The target is an AsnC family transcriptional regulator from Cupriavidus, with the sequence: MPLPTLQLALRLDRADVFGSLEWVLASARRTGLALRQLQVDSERGHMVNLCCEAPAADLLHLFVRRVGYGVEVEVVDAEFSDDVDMLLVGCVEVEAEAAHA

The starting binder is a 124-residue nanobody: QVQLVETGGGLVQPGGSLRLSCTASGFSITKYRMNWVRQAPGKGLEWLSGIIIVIDKRSYADSVKGRFTISRDNAKNTLYLQMNSLQPDDTAVYFCARFSLPFFGNGLGGRDYWGQGTQVTVSS

Here is the predicted structure of the unmutated complex.
């Protein structure tokens, strides 16, 4: 069975990008998520995309709520796994690009 | 099949109110950021409002903040836009949309989905 997946777009605190990112990753780890992909786009306002998996969708929801309550990070977008092409959802596009290199 | 259908447009007088509806099929609105966008005659697209339902995070463009309210009914898979204090420059076709994630141009298979739009006309 495919695991529930979260694709999350965040804007980090420009004043402390490392600290903000460390806090987000620690929150994901404490929630029991598996990190599958992480991308940083410093040219577009310290934006970060991450793709996580969890054994239950409720853990993904809890994580997004914790991050959304945080004062040093802004949740810009969140996309949870859907029934559409479940076997291809998640980080497949990014993994394929990495394999191409 | 992913489909978005807007309803509730019409003719109102300045200062009036309308509530737009957007019913989604083929996906759950709770799993994506949902948006309202408008296009005035002869103008480009203007993003108005968005919602991330899981965290109940609502965002508004400055041009509509305080006048428009985004909401939803998850059981009906329906998004709403309550529009108050309407002015003639609010005249436009209003769309609901599900956009791909902002940083992944090609997303993880994501693409934008739009409704056909509903006309709102504000005039005396």
């Amino acid at each position: 069975m495919p695991l529930p997946t979260l694709q999350l777009a965040l804007r980090l605190d420009r004043a402390d990008v490392f600290g903000s990112l460390e806090w987000v990753l620690a929150s994901a780890r404490r929630t029991g998520l598996a990190l599958r992909q992480l991308q940083v786009d410093s040219e577009r306002g310290h934006m970060v995309n991450l793709c996580c998996e969890a054994p239950a969708a409720d853990l993904l929801h809890l994580f997004v709520r914790r991050v959304g309550y945080g004062v040093e990070v802004e949740v810009v977008d969140a996309e949870f796994s859907d029934d559409v092409d479940m076997l291809l959802v998640g980080c497949v596009e990014v993994e394929a690009e990495a394999a191409h290199a | 099949q992913v489909q978005l259908v807007e309803t509730g447009g019409g003719l109102v007088q300045p200062g009036g109110s309308l509530r737009l509806s957007c019913t989604a099929s083929g996906f759950s609105i709770t799993k994506y950021r949902m948006n309202w966008v408008r296009q005035a005659p002869g103008k480009g697209l203007e993003w108005l409002s968005g919602i991330i339902i899981v965290i109940d995070k609502r965002s508004y463009a400055d041009s509509v903040k305080g006048r428009f309210t985004i909401s939803r009914d998850n059981a009906k898979n329906t998004l709403y836009l309550q529009m108050n204090s309407l002015q003639p420059d609010d005249t436009a076709v209003y769309f609901c949309a599900r956009f791909s994630l902002p940083f992944f141009g090609n997303g993880l298979g994501g693409r934008d989905y739009w409704g056909q739009g509903t006309q709102v006309t504000v005039s005396s």

The site combines target strands, bearing A9, N49 and the acidic E74, D77 and E79, with a helix bearing H61, V64 and R65. Initially, the binder's CDR1 lies along target D77 to F80, CDR2 meets the helix, and CDR3 covers the strands around target Q7, A9 and N49. Numbering is sequential along each chain and follows no antibody scheme. All structures and binding changes here are computed, not measured. Each trial modifies the best design so far, called the incumbent.

## Trial 1: CDR2 and CDR3

On this prediction, V54->I, K57->S, L101->R and F104->L would make binding weaker. The variant cannot be placed reliably, so any explanation rests on the old contacts. Serine cannot keep the salt bridge from binder K57 to target E74, which is one plausible cost.

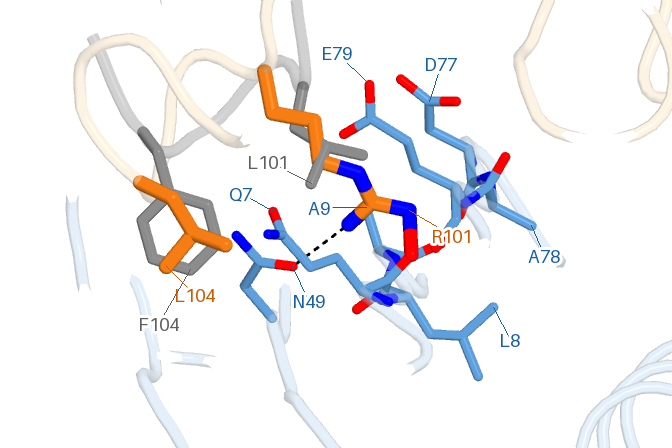
L101->R and F104->L near target Q7, N49 and D77, with old side chains gray, new ones orange and target residues blue. Each close-up shows one of several predicted models, with close polar atoms joined by dashes; the description keeps to bonds found in a majority of the models.

## Trial 2: Moving positive charge

The predicted consequence of Y32->R, R33->N, S100->K and L101->I is greatly weakened binding. No dependable complex emerges. Asparagine cannot form binder R33's salt bridge to target D77, and adding positive charge nearby apparently does not suffice on this acidic strand.

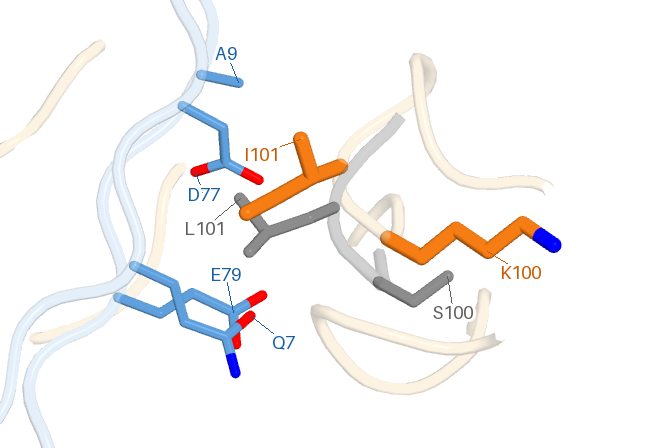
L101->I and S100->K near target Q7, D77 and E79.

## Trial 3: Polar side chains

With Y32->D, V54->T, F104->Y and G107->S, the design is modelled as a far looser binder than the incumbent. Its placement is uncertain. Aspartate may be repelled by target E79, and threonine may suit target H61 and F80 less well than the nonpolar valine.

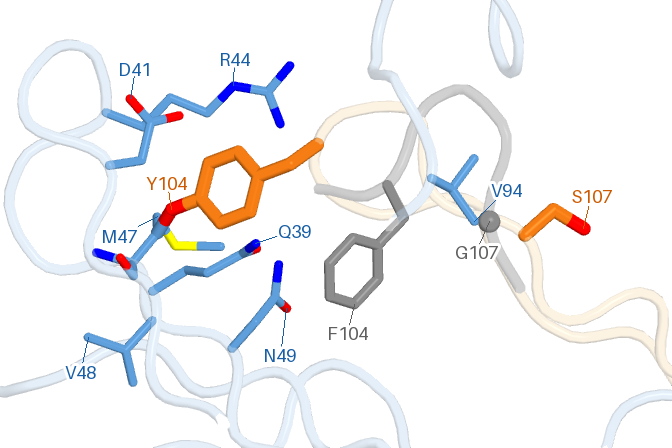
F104->Y and G107->S near target Q39, N49 and V94.

## Trial 4: Redistributing rings

Checked in silico, Y32->H, V54->I, L101->Y and F103->L look like an upgrade, and all are carried forward. Where L101 met target Q7 and D77, Y101 covers target A9, V76 and D77, a stretch that may suit a broad ring. I54 rests against target H61, R65 and F80, and the repositioned binder gains a salt bridge from its R98 to target D85. Binder positions 32 and 103 lose most of their contact, and no single change can be credited.

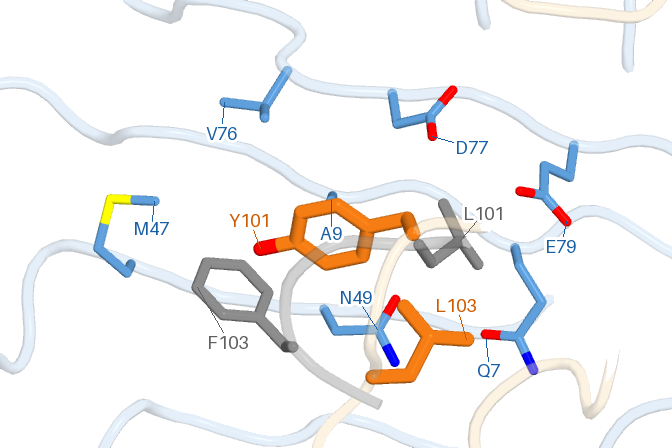
L101->Y and F103->L near target A9, N49, V76 and D77.

## Trial 5: Leucines, arginine and phenylalanine

Together, I52->L, I54->L, Y101->R and L108->F greatly weaken the predicted interaction. F108 spreads from target Q7 onto T5, L6, E79 and L88, but R101 exchanges the tyrosine's packing for a backbone hydrogen bond to target E79. Binder R33 also loses its salt bridge to target D77, and these losses seem to outweigh the gains.

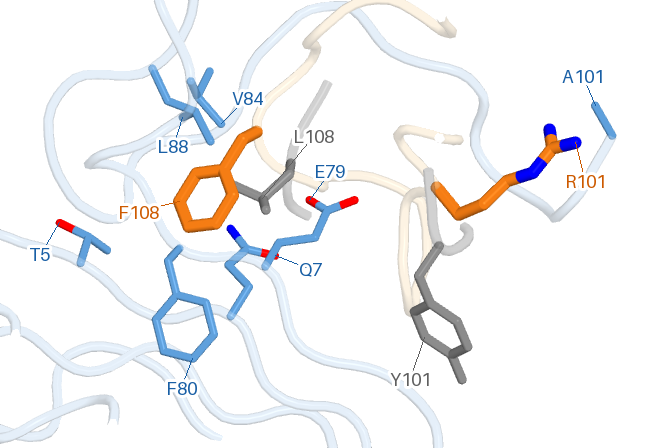
L108->F and Y101->R near target T5, Q7, E79 and L88.

## Trial 6: Position 111

By this calculation, R111->Y would make binding weaker. The arginine only grazes target L87, and the tyrosine finds no stable partner. The cost is probably indirect, as the binder moves and its R33 and R98 lose their salt bridges to target D77 and D85.

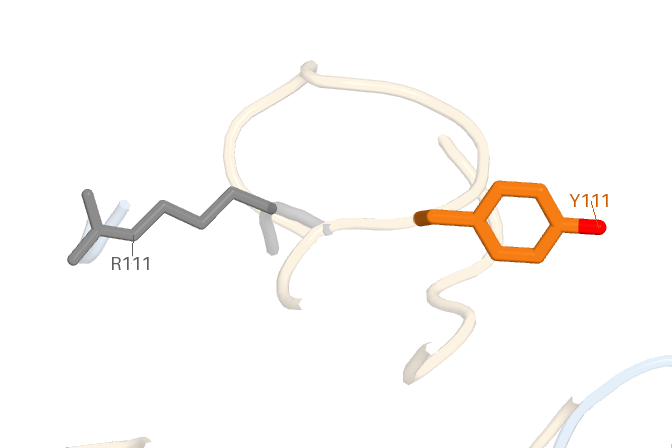
R111->Y, with the old binder superimposed on the new pose.

## Trial 7: Position 33

The computed consequence of R33->K is essentially preserved binding, and the incumbent stays. Lysine still lies against target D77 but lacks arginine's salt bridge, suggesting that this bridge alone is dispensable.

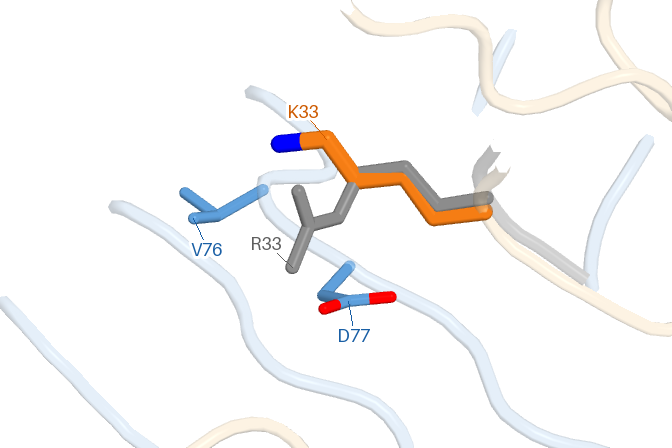
R33->K beside target V76 and D77.

## Trial 8: CDR1 and CDR3

With K31->N, R33->K, L103->F and R111->Y, the design is a tighter predicted binder and becomes the incumbent. N31 replaces a salt bridge to target D82 with a hydrogen bond and pairs its backbone with that of target F80. K33 and F103 touch the target only lightly and Y111 has no lasting contact, while binder F99 settles onto target D77. Since neither K33 nor Y111 helps alone, N31 is a plausible, though unisolated, contributor.

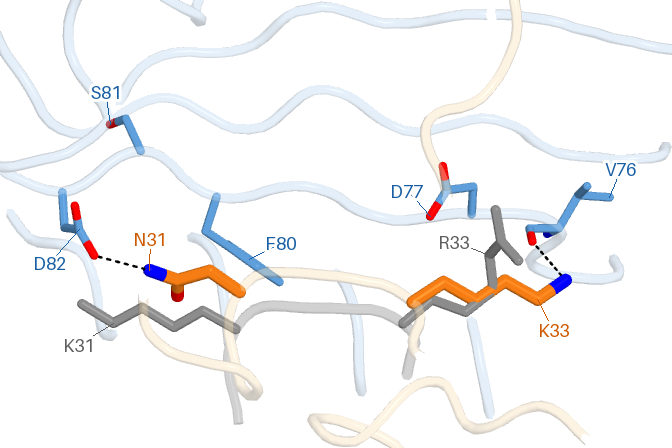
K31->N and R33->K near target D77, F80 and D82.

## Trial 9: All three loops

Evaluated computationally, G26->I, I55->Y, Y101->F and F103->R look like a severe downgrade. The model finds no trustworthy arrangement. Binder I55 sits among target V64, R65, G68 and V75, where tyrosine may be too bulky.

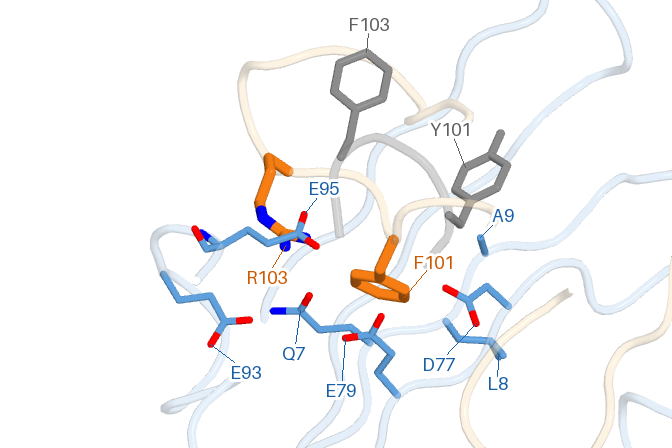
Y101->F and F103->R near target A9, D77 and E79.

## Trial 10: Position 30

The change T30->Y leaves the predicted interaction about the same and is not kept. Threonine merely brushes target F80, whereas tyrosine lies on target H61 and hydrogen-bonds to R65. Added contacts evidently need not bring a gain.

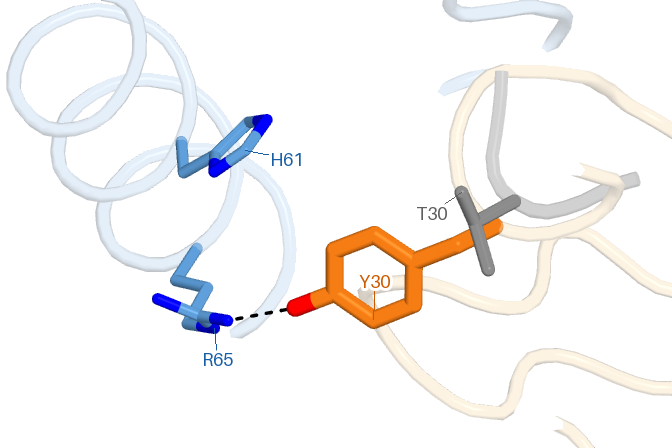
T30->Y beside target H61 and R65.

## Trial 11: Positions 30, 32, 54 and 101

On this prediction, T30->I, H32->Y, I54->V and Y101->P would weaken binding. In the incumbent, Y101 spans target A9, M47, N49, V76 and D77, with a backbone hydrogen bond to the last. Proline, small and lacking an amide hydrogen, keeps only the packing against D77. New contacts from I30 to target H61 and from Y32 to target E79 and D85 apparently fail to compensate.

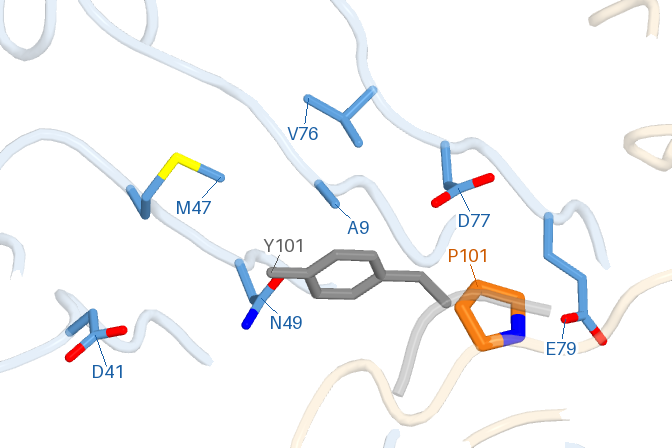
Y101->P near target A9, M47, N49, V76 and D77.

## Trial 12: CDR1 and position 101

The expected consequence of G26->V, N31->S, K33->Y and Y101->V is much weaker binding. The complex cannot be modelled with confidence. Valine probably cannot span the surface under binder Y101, and tyrosine at 33 removes a positive charge near target D77.

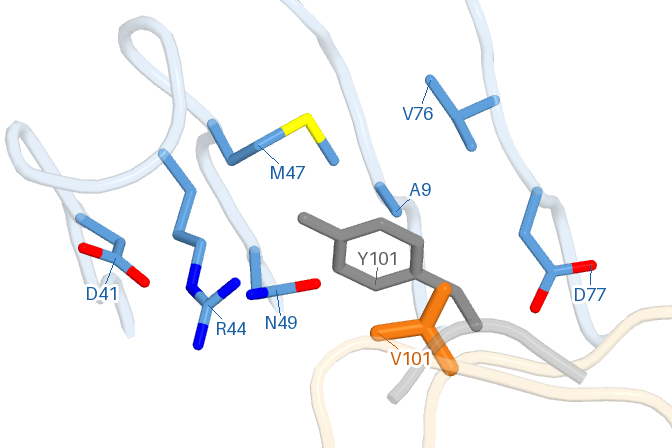
Y101->V near target A9, N49, V76 and D77.

## Trial 13: Positions 31, 32, 99 and 101

With N31->S, H32->Y, F99->L and Y101->L, the design is computed to bind more loosely than the incumbent. S31 keeps the backbone pairing with target F80 but loses the hydrogen bond to D82. L99 eases off target D77, and L101 leaves target A9, M47, N49 and V76 for Q7, L8 and E79. The effects cannot be separated here.

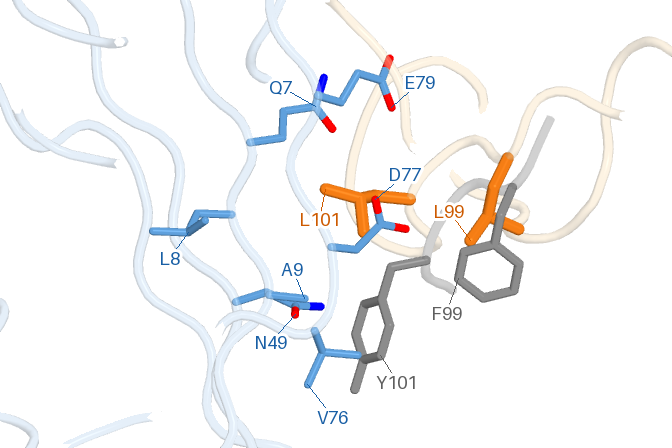
Y101->L and F99->L near target Q7, L8, D77 and E79.

## Trial 14: Positions 32, 54, 99 and 101

In silico, H32->Y, I54->V, F99->P and Y101->L amount to a large downgrade. L101 holds no persistent contact, P99 only skims target D77, and binder S100 loses its hydrogen bond to target E79. Proline may bend CDR3 away from the strand.

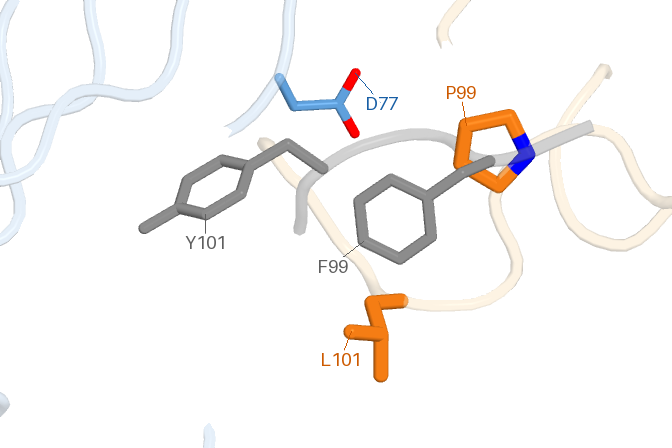
Y101->L and F99->P near target D77, with the old binder superimposed on the new pose.

## Trial 15: Position 99

On its own, F99->L strengthens the predicted interaction and is carried forward. Leucine makes less contact with target D77 than phenylalanine, but the binder resettles: its H32 hydrogen-bonds to target D82, K33 meets target D77 and I52 meets target V76. Hydrogen bonds from binder S100 and Y101 are lost. The smaller side chain may let neighbouring loops seat better, and the loss in trial 13 probably arises from its companion changes.

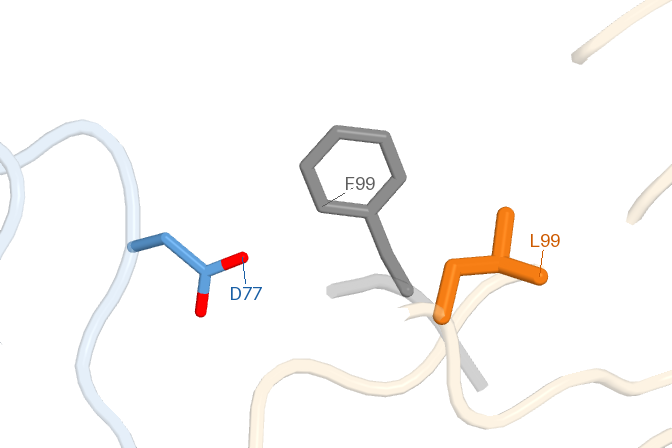
F99->L beside target D77.

## Trial 16: Positions 31 to 33 and 101

According to the model, N31->S, H32->Y, K33->R and Y101->L would make binding far weaker. Y32 exchanges histidine's hydrogen bond to target D82 for contact with E79, and L101 no longer reaches target V76. Binder I52, I55 and R98 also lose target V76, Y69 and D83 respectively, suggesting a cost spread across the interface.

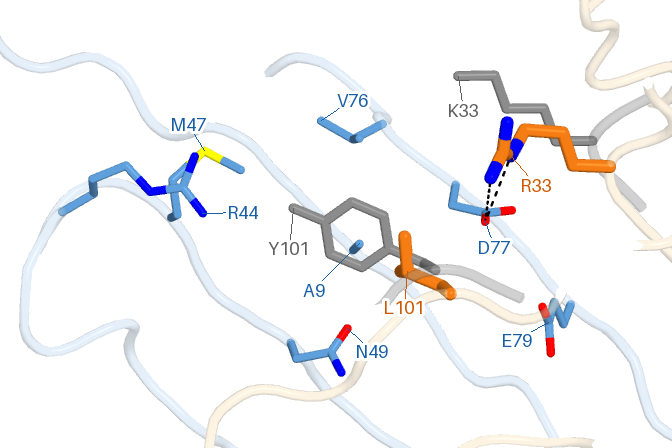
Y101->L and K33->R near target A9, V76 and D77.

## Trial 17: Position 31 and CDR3

The modelled consequence of N31->S, Y101->M, G107->I and L108->D is weakened binding. Methionine reaches target Q7, L8 and E79 but leaves V76, and D108 lacks leucine's contacts with target Q7 and Q37. Binder positions 31 and 32 both lose their hydrogen bonds to target D82, which may matter more than I107's new contact with target E97.

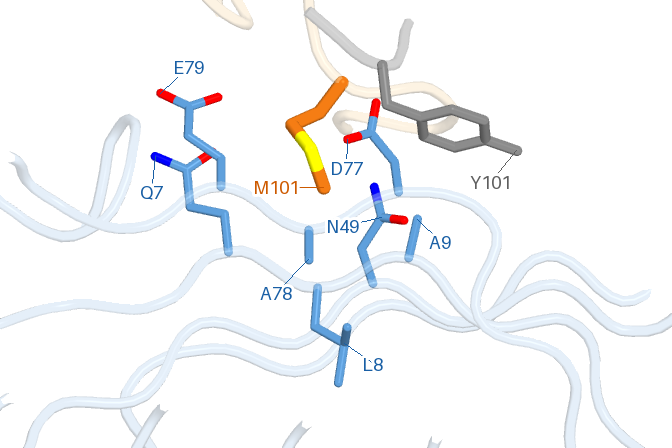
Y101->M near target Q7, A9, D77 and E79.

## Trial 18: Positions 31, 33, 54 and 104

With N31->L, K33->H, I54->Y and F104->T, the design is predicted to be a much looser binder than the incumbent. No reliable geometry results. Leucine's side chain cannot hydrogen-bond to target D82, tyrosine may crowd the helix, and threonine is probably too small to replace F104 across target Q7, L8, A9, N49 and E79.

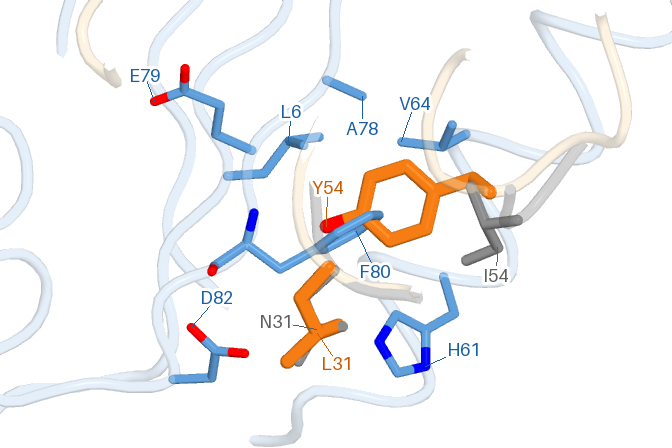
I54->Y and N31->L near target H61, F80 and D82, with the variant superimposed on the earlier design's pose.

## Trial 19: Within CDR3

Checked computationally, Y101->A, G109->P, G110->K and Y111->F look like a downgrade. Alanine gives up the packing against target A9, V76 and D77, and proline loses glycine's backbone hydrogen bond to target Q7. K110 finds no partner and F111 leaves target D85, so several losses may contribute.

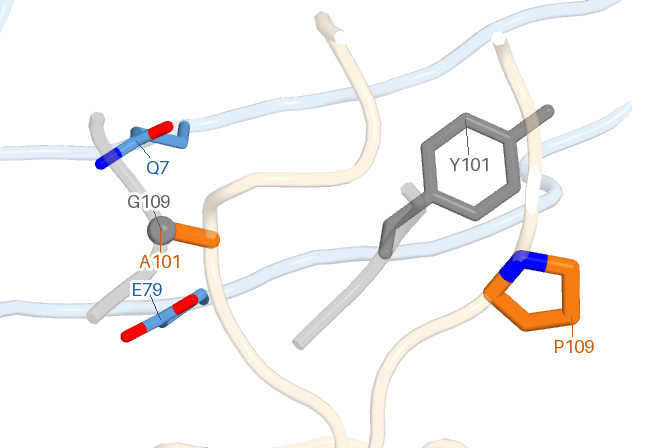
Y101->A and G109->P near target Q7 and E79, with the old binder superimposed on the new pose.

## The resulting interface

The best design comes from trial 15 and is predicted to bind far better than the start, with a confidently modelled interface. It carries K31->N, Y32->H, R33->K, V54->I, F99->L, L101->Y and R111->Y.

Its sequence is: QVQLVETGGGLVQPGGSLRLSCTASGFSITNHKMNWVRQAPGKGLEWLSGIIIIIDKRSYADSVKGRFTISRDNAKNTLYLQMNSLQPDDTAVYFCARLSYPFFGNGLGGYDYWGQGTQVTVSS

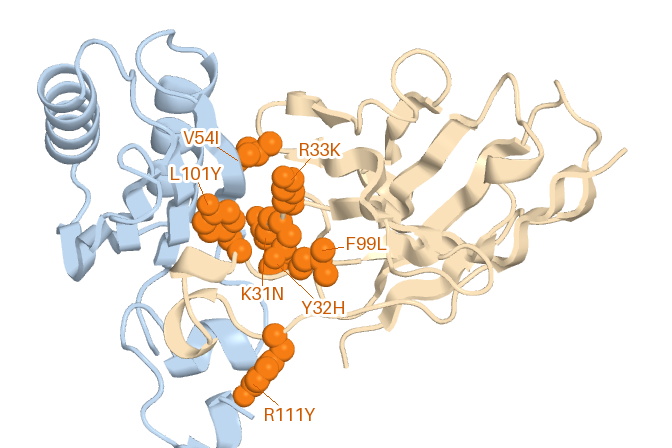
The final complex, with the target pale blue, the binder pale orange and side chains that differ from the start as orange spheres.

In CDR1, the predictions favor polar side chains, N31 and H32, that hydrogen-bond to target D82, alongside backbone pairing with target F80. Lysine or arginine at binder position 33 suits target D77. In CDR2, aliphatic I52, I54 and I55 cover the target helix and adjacent strand, while binder K57 pairs with target E74.

In CDR3, they favor tyrosine at 101 over target A9, V76 and D77. Every variant replacing it fares worse, although none changes it alone. Binder F104 covers the strands, the backbone at 108 and 109 holds target Q7, and R98 pairs with target D83. Leucine at 99 is the only gain shown in isolation, and it seems to act indirectly.

The predictions disfavor combinations that put new prolines in CDR3, place tyrosine at binder positions 54 or 55, shrink F104 or give up the hydrogen bonds to target D82. Extra peripheral contacts appear to count for less than keeping all three loops seated together.